Biochemist: The target is a universal stress protein family member from Actinomycetes, and the binder is a nanobody.

Target sequence: MSVLVAYSNTTEGRAALQHGIRLAELEDIPVVAFDFDTPTTRDDRGIDPPHREGDDAGTVRWIGRRKDDPDAADELLDTSEEIGATTIVVGIRRRSAVGKLLLGSNAQRILLGADVPVLAVKADTHDH

Starting nanobody: EVQLVESGGGLVQAGGSLRLSCAASGFTVSKWSMDWYRQAPGKQRVVVASIFSSGLELYSNSVKGRFTISRDNAKNTVYLQMNSLKPEDTAVYYCAAKERSGYDPNAPRYWGQGTQVTVSS

In silico complex, binder last:
């Protein structure tokens, strides 16, 4: 049982990570961050954390991708089955003043393909 | 037939160490997800460490940094090295196996009989 975070180096990806860490703490289960921005060739897919400041003293298990987009989202879904994820956390950008949410292609594929609950986290976009 | 046999439990003082072993037969440990669970008196059985076929390791926050899961493919055995033990670690520890490709959100397919770990203050 674990929480799986769809991470990218964006405001919404970091928001997803923060909420994933919080959810895993409440459930007392591990958190795995799948970093869409960092490729790997390791068998265990391990990577160094992309930001030590945002990673509560190393509580997050970081893995990279082996496949390029769009297949990387399918790789995340395969990871979800492998690790027995109970929740996948994705970030979405806050809508603009005109009212639409921005849903990236990876988040869209995850939502359509996931067999477990997906927690969508809205990010604040204070920096314009 | 699949069998998982735990060993290495016992009584230890706080701050001490134990190494649990899980000898498997009837399947290859490197091809499956292997877990260590624990059950404290009056509590639910919870996972504390996992090693996946890929070699990825996961730990609960309560044991991360103190426990290390590993496997020896030649011996078809999974280990749990437990360091800096606390009275809160007192539980029955179970080895468990999950099929890599199957859907199973809640339960491993196979369980060991369990080994008692008691940490005195």
């Amino acid at each position: 049982m674990s929480v799986l975070v769809a991470y990218s180096n964006t405001t919404e990806g970091r928001a997803a990570l923060q909420h994933g860490i919080r959810l895993a703490e409440l459930e007392d289960i591990p958190v795995v961050a799948f970093d869409f921005d960092t490729p790997t060739t390791r068998d265990d897919r391990g990577i160094d954390p992309p930001h030590r400041e945002g990673d509560d003293a190393g509580t997050v298990r970081w893995i990279g991708r082996r496949k390029d987009d769009p297949d990387a989202a399918d790789e995340l879904l395969d990871t979800s089955e492998e690790i027995g994820a109970t929740t996948i956390v994705v970030g979405i950008r806050r809508r603009s003043a005109v009212g639409k949410l921005l849903l990236g292609s990876n988040a869209q594929r995850i939502l359509l393909g996931a067999d477990v609950p997906v927690l969508a986290v809205k990010a604040d976009t204070h920096d314009h | 037939e699949v069998q998982l046999v735990e060993s290495g439990g016992g009584l230890v003082q706080a701050g001490g160490s134990l190494r649990l072993s899980c000898a498997a037969s009837g399947f290859t440990v490197s091809k499956w997800s292997m877990d260590w669970y624990r059950q404290a008196p009056g509590k639910q059985r919870v996972v504390v460490a996992s090693i996946f076929s890929s070699g990825l390791e996961l730990y609960s926050n309560s044991v991360k940094g103190r426990f290390t899961i590993s496997r020896d493919n030649a011996k078809n055995t999974v280990y749990l090295q437990m360091n800096s033990l606390k009275p809160e670690d007192t539980a029955v520890y179970y080895c468990a196996a999950k099929e890599r490709s199957g859907y199973d959100p809640n339960a491993p397919r196979y369980w060991g009989q369990g080994t008692q770990v008691t940490v005195s203050s």

Where is the site?

Structural biologist: It spans strand residues Val32 and Arg61, helix residues Glu82 and Ile83, and loop residues including Pro30 and Asp44. The nanobody meets these mainly through its CDR2 loop. Numbering runs sequentially along each chain, without an antibody scheme. All structures and outcomes here are computed predictions, not laboratory measurements.

Biochemist: Would the nanobody mutation Phe52Gly disrupt binding?

Structural biologist: Yes, severely, by prediction. Phe52 rests against the target's Glu82 and Ile83. Glycine has no side chain to cover that helix surface, and the variant has no reliable pose.

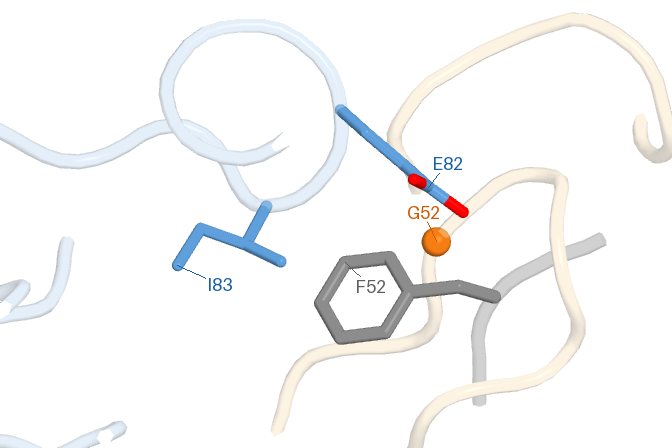
Phe52Gly beside target Glu82 and Ile83, with the old side chain gray, the new residue orange and the target blue. Each close-up shows one of several predicted models, with close polar atoms joined by dashes; the description keeps to bonds found in a majority of the models.

Biochemist: Does Glu57Ile make a stronger or weaker binder?

Structural biologist: Weaker, as modelled. Glu57 only grazes target Arg61, so direct contact hardly explains why the pose becomes uncertain. Losing a negative charge near that arginine may matter.

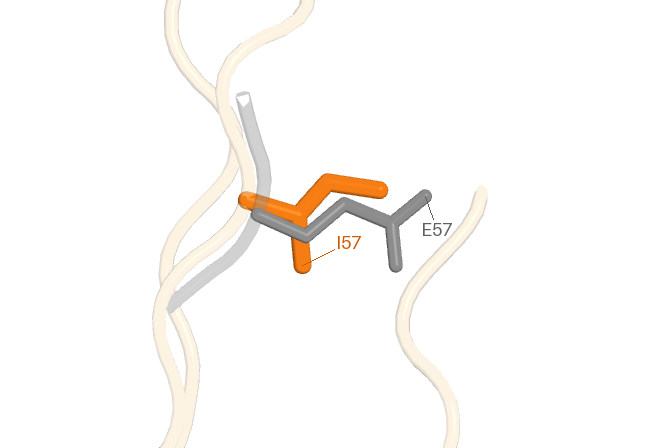
Glu57Ile, with no target residue near enough to draw.

Biochemist: Does Phe52Arg outperform the incumbent, our best design so far?

Structural biologist: No, it is predicted to do far worse, with no dependable placement. Although target Glu82 offers an opposite charge, a flexible arginine probably cannot replace the ring's packing against Ile83.

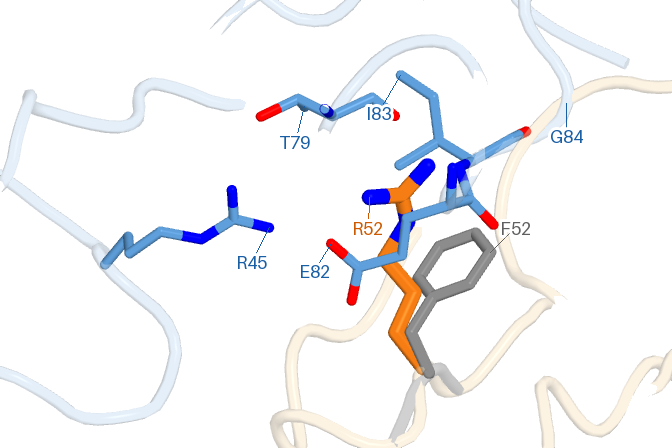
Phe52Arg overlaid on the earlier pose, near target Arg45, Glu82 and Ile83.

Biochemist: Would Leu56Val be worth keeping?

Structural biologist: No, predicted binding declines sharply. Leu56 lies against target Arg61, whose hydrocarbon stem can support nonpolar packing. Valine, one carbon smaller, may not reach far enough, and no clear pose emerges.

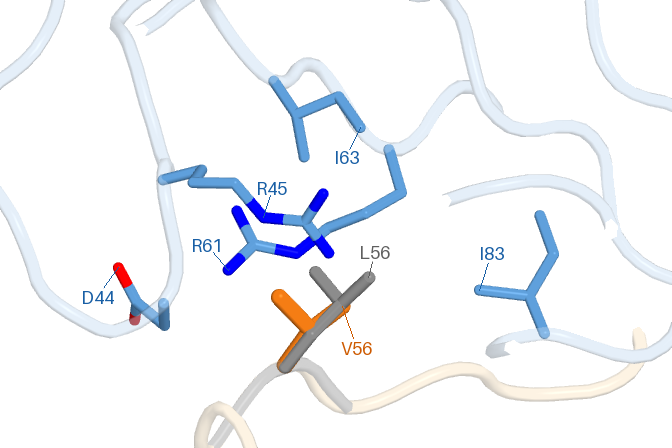
Leu56Val overlaid on the earlier pose, near target Arg61, Ile63 and Ile83.

Biochemist: Does Leu56Gly improve complementarity?

Structural biologist: No, modelled binding is much worse and the placement uncertain. Glycine removes the side chain that meets target Arg61 and may also loosen the loop.

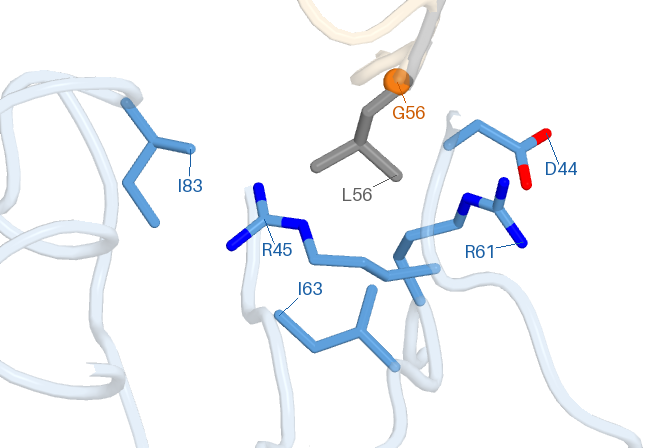
Leu56Gly overlaid on the earlier pose, near target Arg45, Arg61 and Ile63.

Biochemist: Does Gly55Arg do anything to binding?

Structural biologist: Yes, it weakens predicted binding and leaves the pose unsettled. Gly55 just brushes target Asp44. Arginine might seem a natural partner for that acid, but the loop may need glycine's small size or backbone freedom.

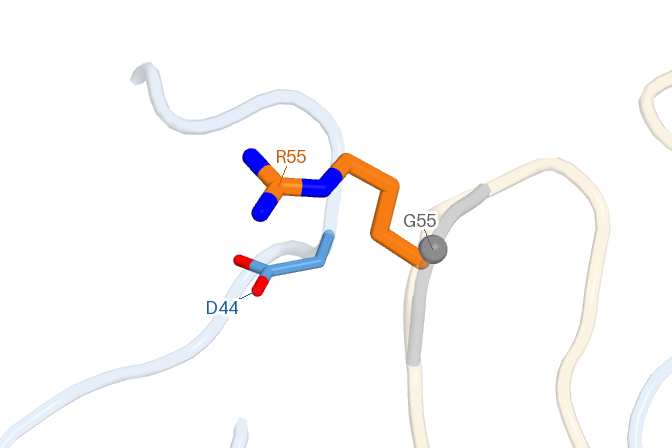
Gly55Arg overlaid on the earlier pose, near target Asp44.

Biochemist: Would Tyr59Phe disrupt binding?

Structural biologist: No, computed binding looks undisturbed. Either ring makes only glancing contact with target Pro30, suggesting the hydroxyl contributes little. The incumbent keeps tyrosine.

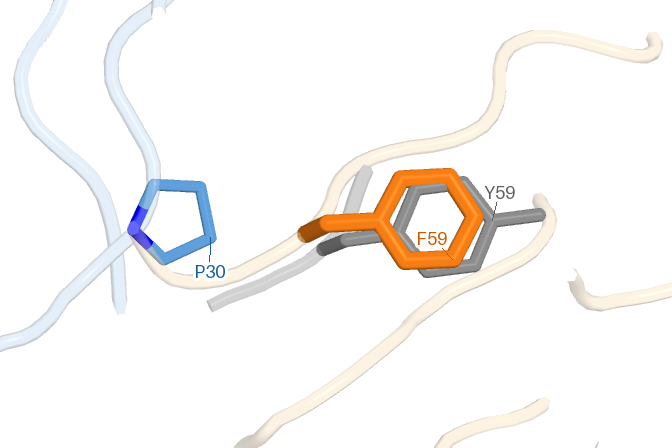
Tyr59Phe beside target Pro30.

Biochemist: With Leu56Trp, is the binder stronger or weaker?

Structural biologist: Much weaker, by prediction, with no convincing pose. Tryptophan is hydrophobic too, but its double ring is probably too bulky for the space leucine occupies beside target Arg61.

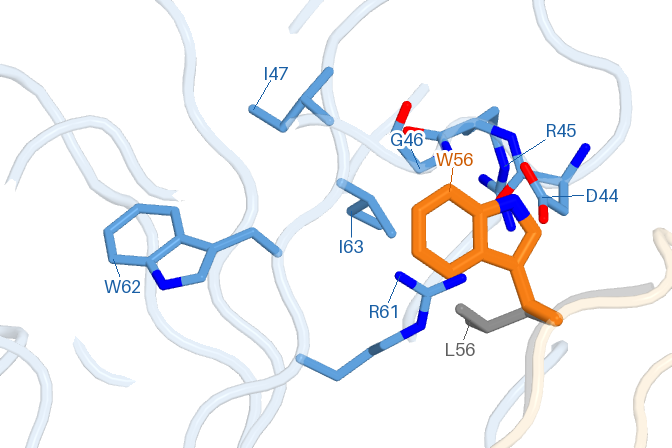
Leu56Trp overlaid on the earlier pose, near target Arg45, Arg61, Trp62 and Ile63.

Biochemist: Is it fair to say Leu58Lys beats the incumbent?

Structural biologist: No, it falls far behind in predicted binding and cannot be placed reliably. Leu58 nestles against target Pro30, Val32, Arg61 and Ile83. Lysine would likely bury a positive charge on that largely nonpolar patch, beside an arginine.

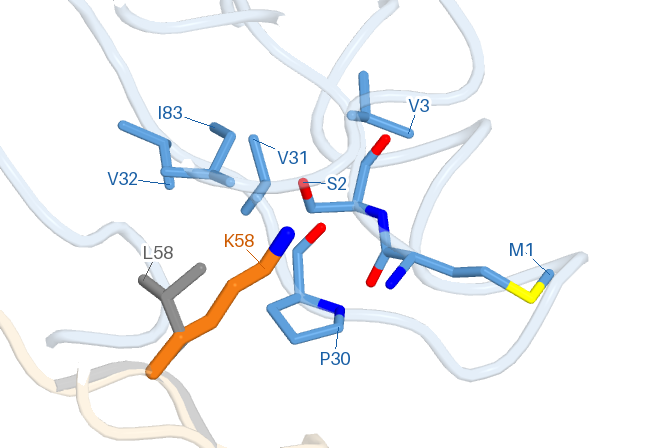
Leu58Lys overlaid on the earlier pose, near target Pro30, Val32 and Ile83.

Biochemist: Is Ser54Asn worth adopting?

Structural biologist: No, expected binding drops steeply. Ser54 hydrogen-bonds to target Glu82 and pairs backbone to backbone with Asp44. The longer asparagine, though polar, may not fit that geometry, and its pose is unresolved.

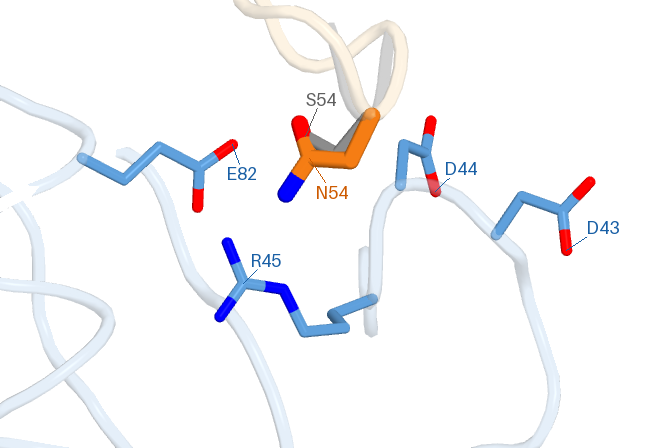
Ser54Asn overlaid on the earlier pose, near target Asp44 and Glu82.

Biochemist: Does Ser54Tyr improve the fit?

Structural biologist: No, modelled binding worsens greatly, without a trustworthy pose. Tyrosine keeps a hydroxyl but carries it on a large ring, probably upsetting serine's bonds to target Asp44 and Glu82.

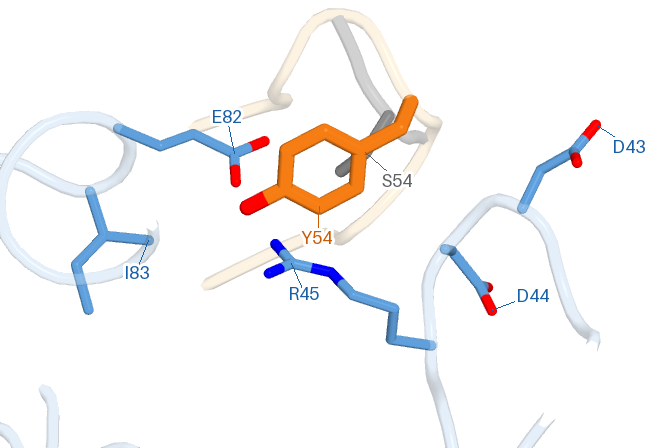
Ser54Tyr overlaid on the earlier pose, near target Asp44, Glu82 and Ile83.

Biochemist: Does Leu58Tyr affect binding at all?

Structural biologist: Yes, it is predicted to weaken it greatly, leaving the placement in doubt. The target patch around Pro30 and Val32 accommodates leucine but may not accept a long, rigid ring with a polar tip.

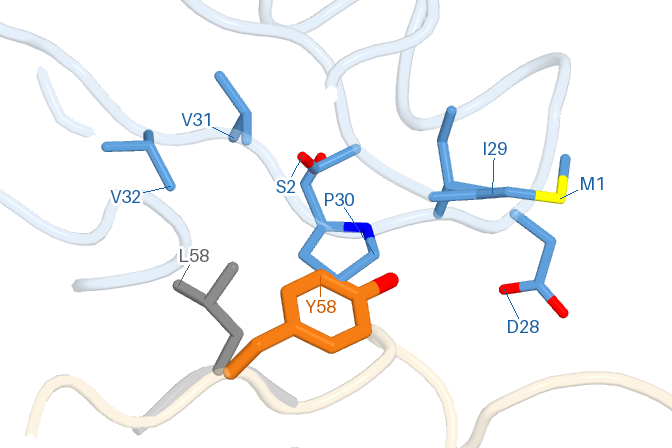
Leu58Tyr overlaid on the earlier pose, near target Asp28, Pro30 and Val32.

Biochemist: Would Leu56Asn disrupt binding?

Structural biologist: Yes, badly, in the prediction, and no firm pose remains. Asparagine is roughly leucine's size but polar, which suggests that the packing beside target Arg61 depends on hydrophobic character too.

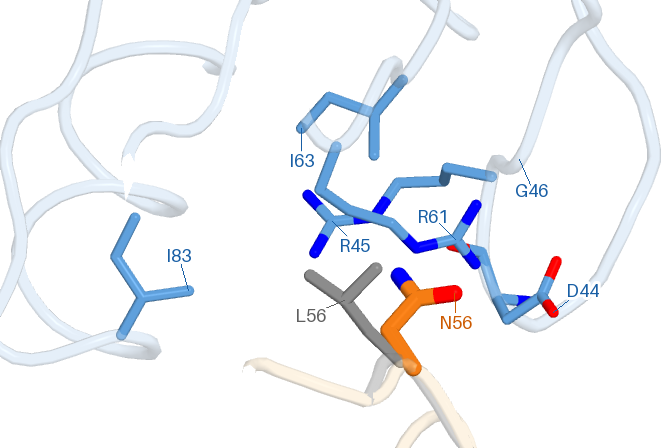
Leu56Asn overlaid on the earlier pose, near target Arg45, Arg61 and Ile63.

Biochemist: Would you call Leu56Ile stronger or weaker?

Structural biologist: Stronger, as predicted, and it becomes the incumbent. Where leucine leans on target Arg61, isoleucine contacts Arg45, Ile63 and Ile83. Branching nearer the backbone apparently directs the same nonpolar bulk toward the two target isoleucines. Elsewhere, binder Ser54 gains a backbone hydrogen bond to target Glu82, and binder Asn61 a hydrogen bond to target Asp28.

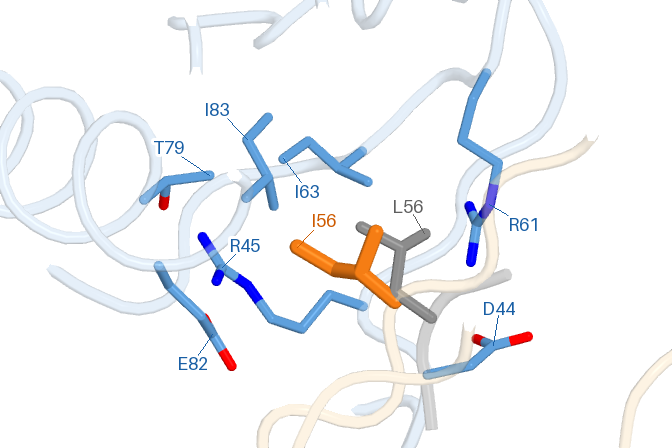
Leu56Ile among target Arg45, Arg61, Ile63 and Ile83.

Biochemist: Does adding Leu58Asp outperform that incumbent?

Structural biologist: No, computed binding is far poorer, with no secure pose. Leu58 here contacts target Pro30, Val32 and Arg61. A short, charged aspartate probably sacrifices more packing than attraction to the arginine could repay.

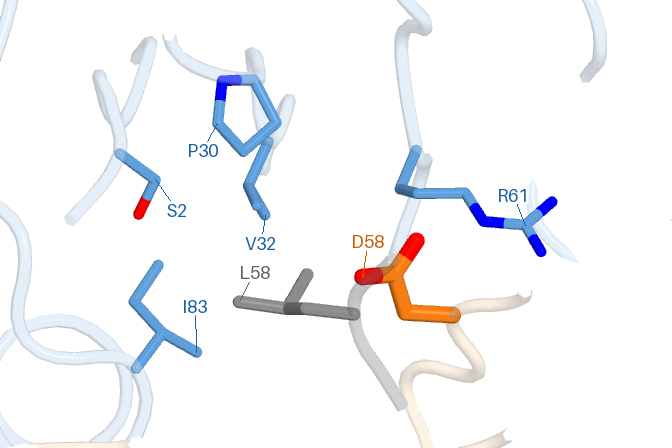
Leu58Asp near target Pro30, Val32 and Arg61.

Biochemist: With Ile56 in place, would Glu57Ile be worth keeping?

Structural biologist: Not especially; predicted binding barely changes, so Glu57 stays. Position 57 now hydrogen-bonds to target Arg61 through its backbone, and isoleucine preserves that bond. This may be why a mutation that hurts the starting design is tolerated here.

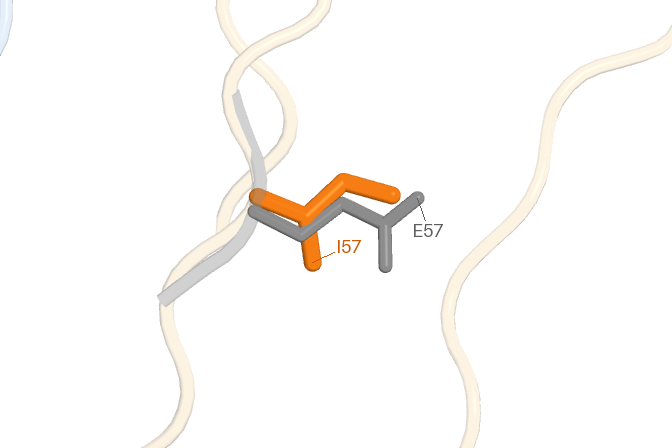
Glu57Ile, with no target residue within drawing distance.

Biochemist: Does Glu57Asp improve complementarity?

Structural biologist: Yes, modelled binding improves greatly, and Asp57 joins Ile56 in the incumbent. The backbone hydrogen bond to target Arg61 gives way to a salt bridge with it. The charge is unchanged, so the shorter side chain presumably positions the carboxylate better.

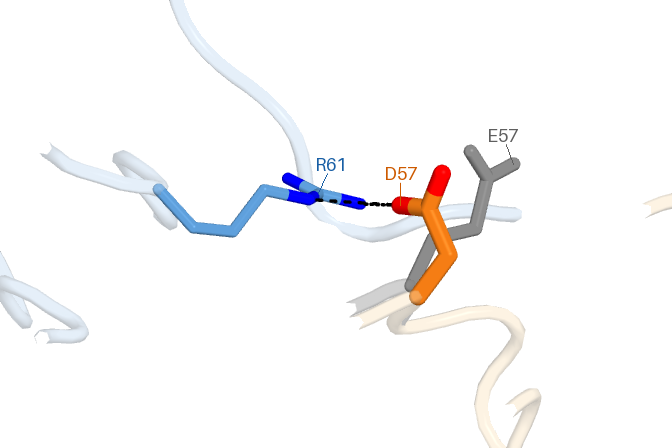
Glu57Asp beside target Arg61.

Biochemist: Does Ser53Pro do anything to binding?

Structural biologist: Yes, it strengthens predicted binding and is kept. Serine scarcely reaches target Glu82, whereas proline's ring sits against it, and binder Asp57 recovers the backbone hydrogen bond to target Arg61. Proline may also steady the loop in a suitable shape.

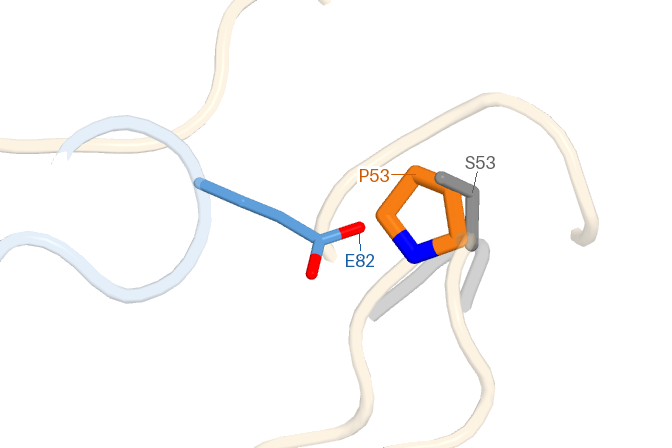
Ser53Pro beside target Glu82.

Biochemist: Which design comes out best overall?

Structural biologist: Ser53Pro/Leu56Ile/Glu57Asp, which has a confidently modelled interface and is predicted to bind far better than the start.

Its sequence: EVQLVESGGGLVQAGGSLRLSCAASGFTVSKWSMDWYRQAPGKQRVVVASIFPSGIDLYSNSVKGRFTISRDNAKNTVYLQMNSLKPEDTAVYYCAAKERSGYDPNAPRYWGQGTQVTVSS

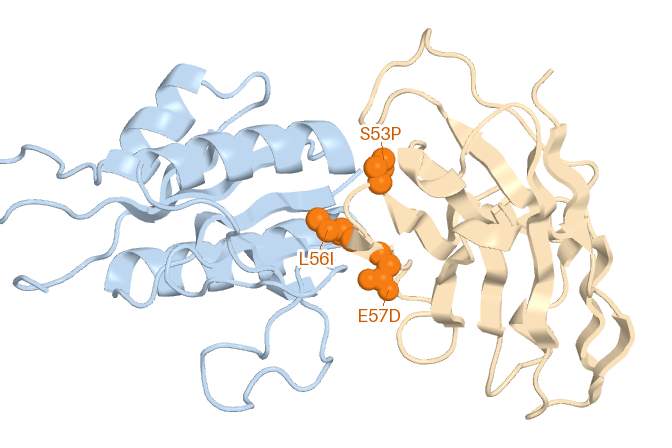
The whole final complex, with the target pale blue, the binder pale orange and the Ser53Pro/Leu56Ile/Glu57Asp side chains as orange spheres.

Biochemist: What does this target want from a binder?

Structural biologist: The predictions favor a closely fitted CDR2, with other contacts around it. In CDR3, Arg100 forms a salt bridge with target Glu81, while Ser101 and Gly102 hydrogen-bond to target Glu82. Framework Asn61 and Lys64 hydrogen-bond to target Asp28 and Thr59, respectively. No variant tests those five binder positions.

Within CDR2, the favored packing comes from phenylalanine at 52 and proline at 53 against the target helix, isoleucine at 56 against target Arg45, Ile63 and Ile83, and leucine at 58 against target Pro30 and Arg61. The favored polar residues are a small serine at 54, bonding to target Glu82, and aspartate at 57, pairing with target Arg61. Position 59 accepts tyrosine or phenylalanine.

The predictions argue against glycine or arginine at 52, bulkier residues at 54 or 55, small, polar or oversized ones at 56, and charge or tyrosine at 58. A nearby opposite charge appears insufficient on its own: side-chain length and branching must suit the site as well.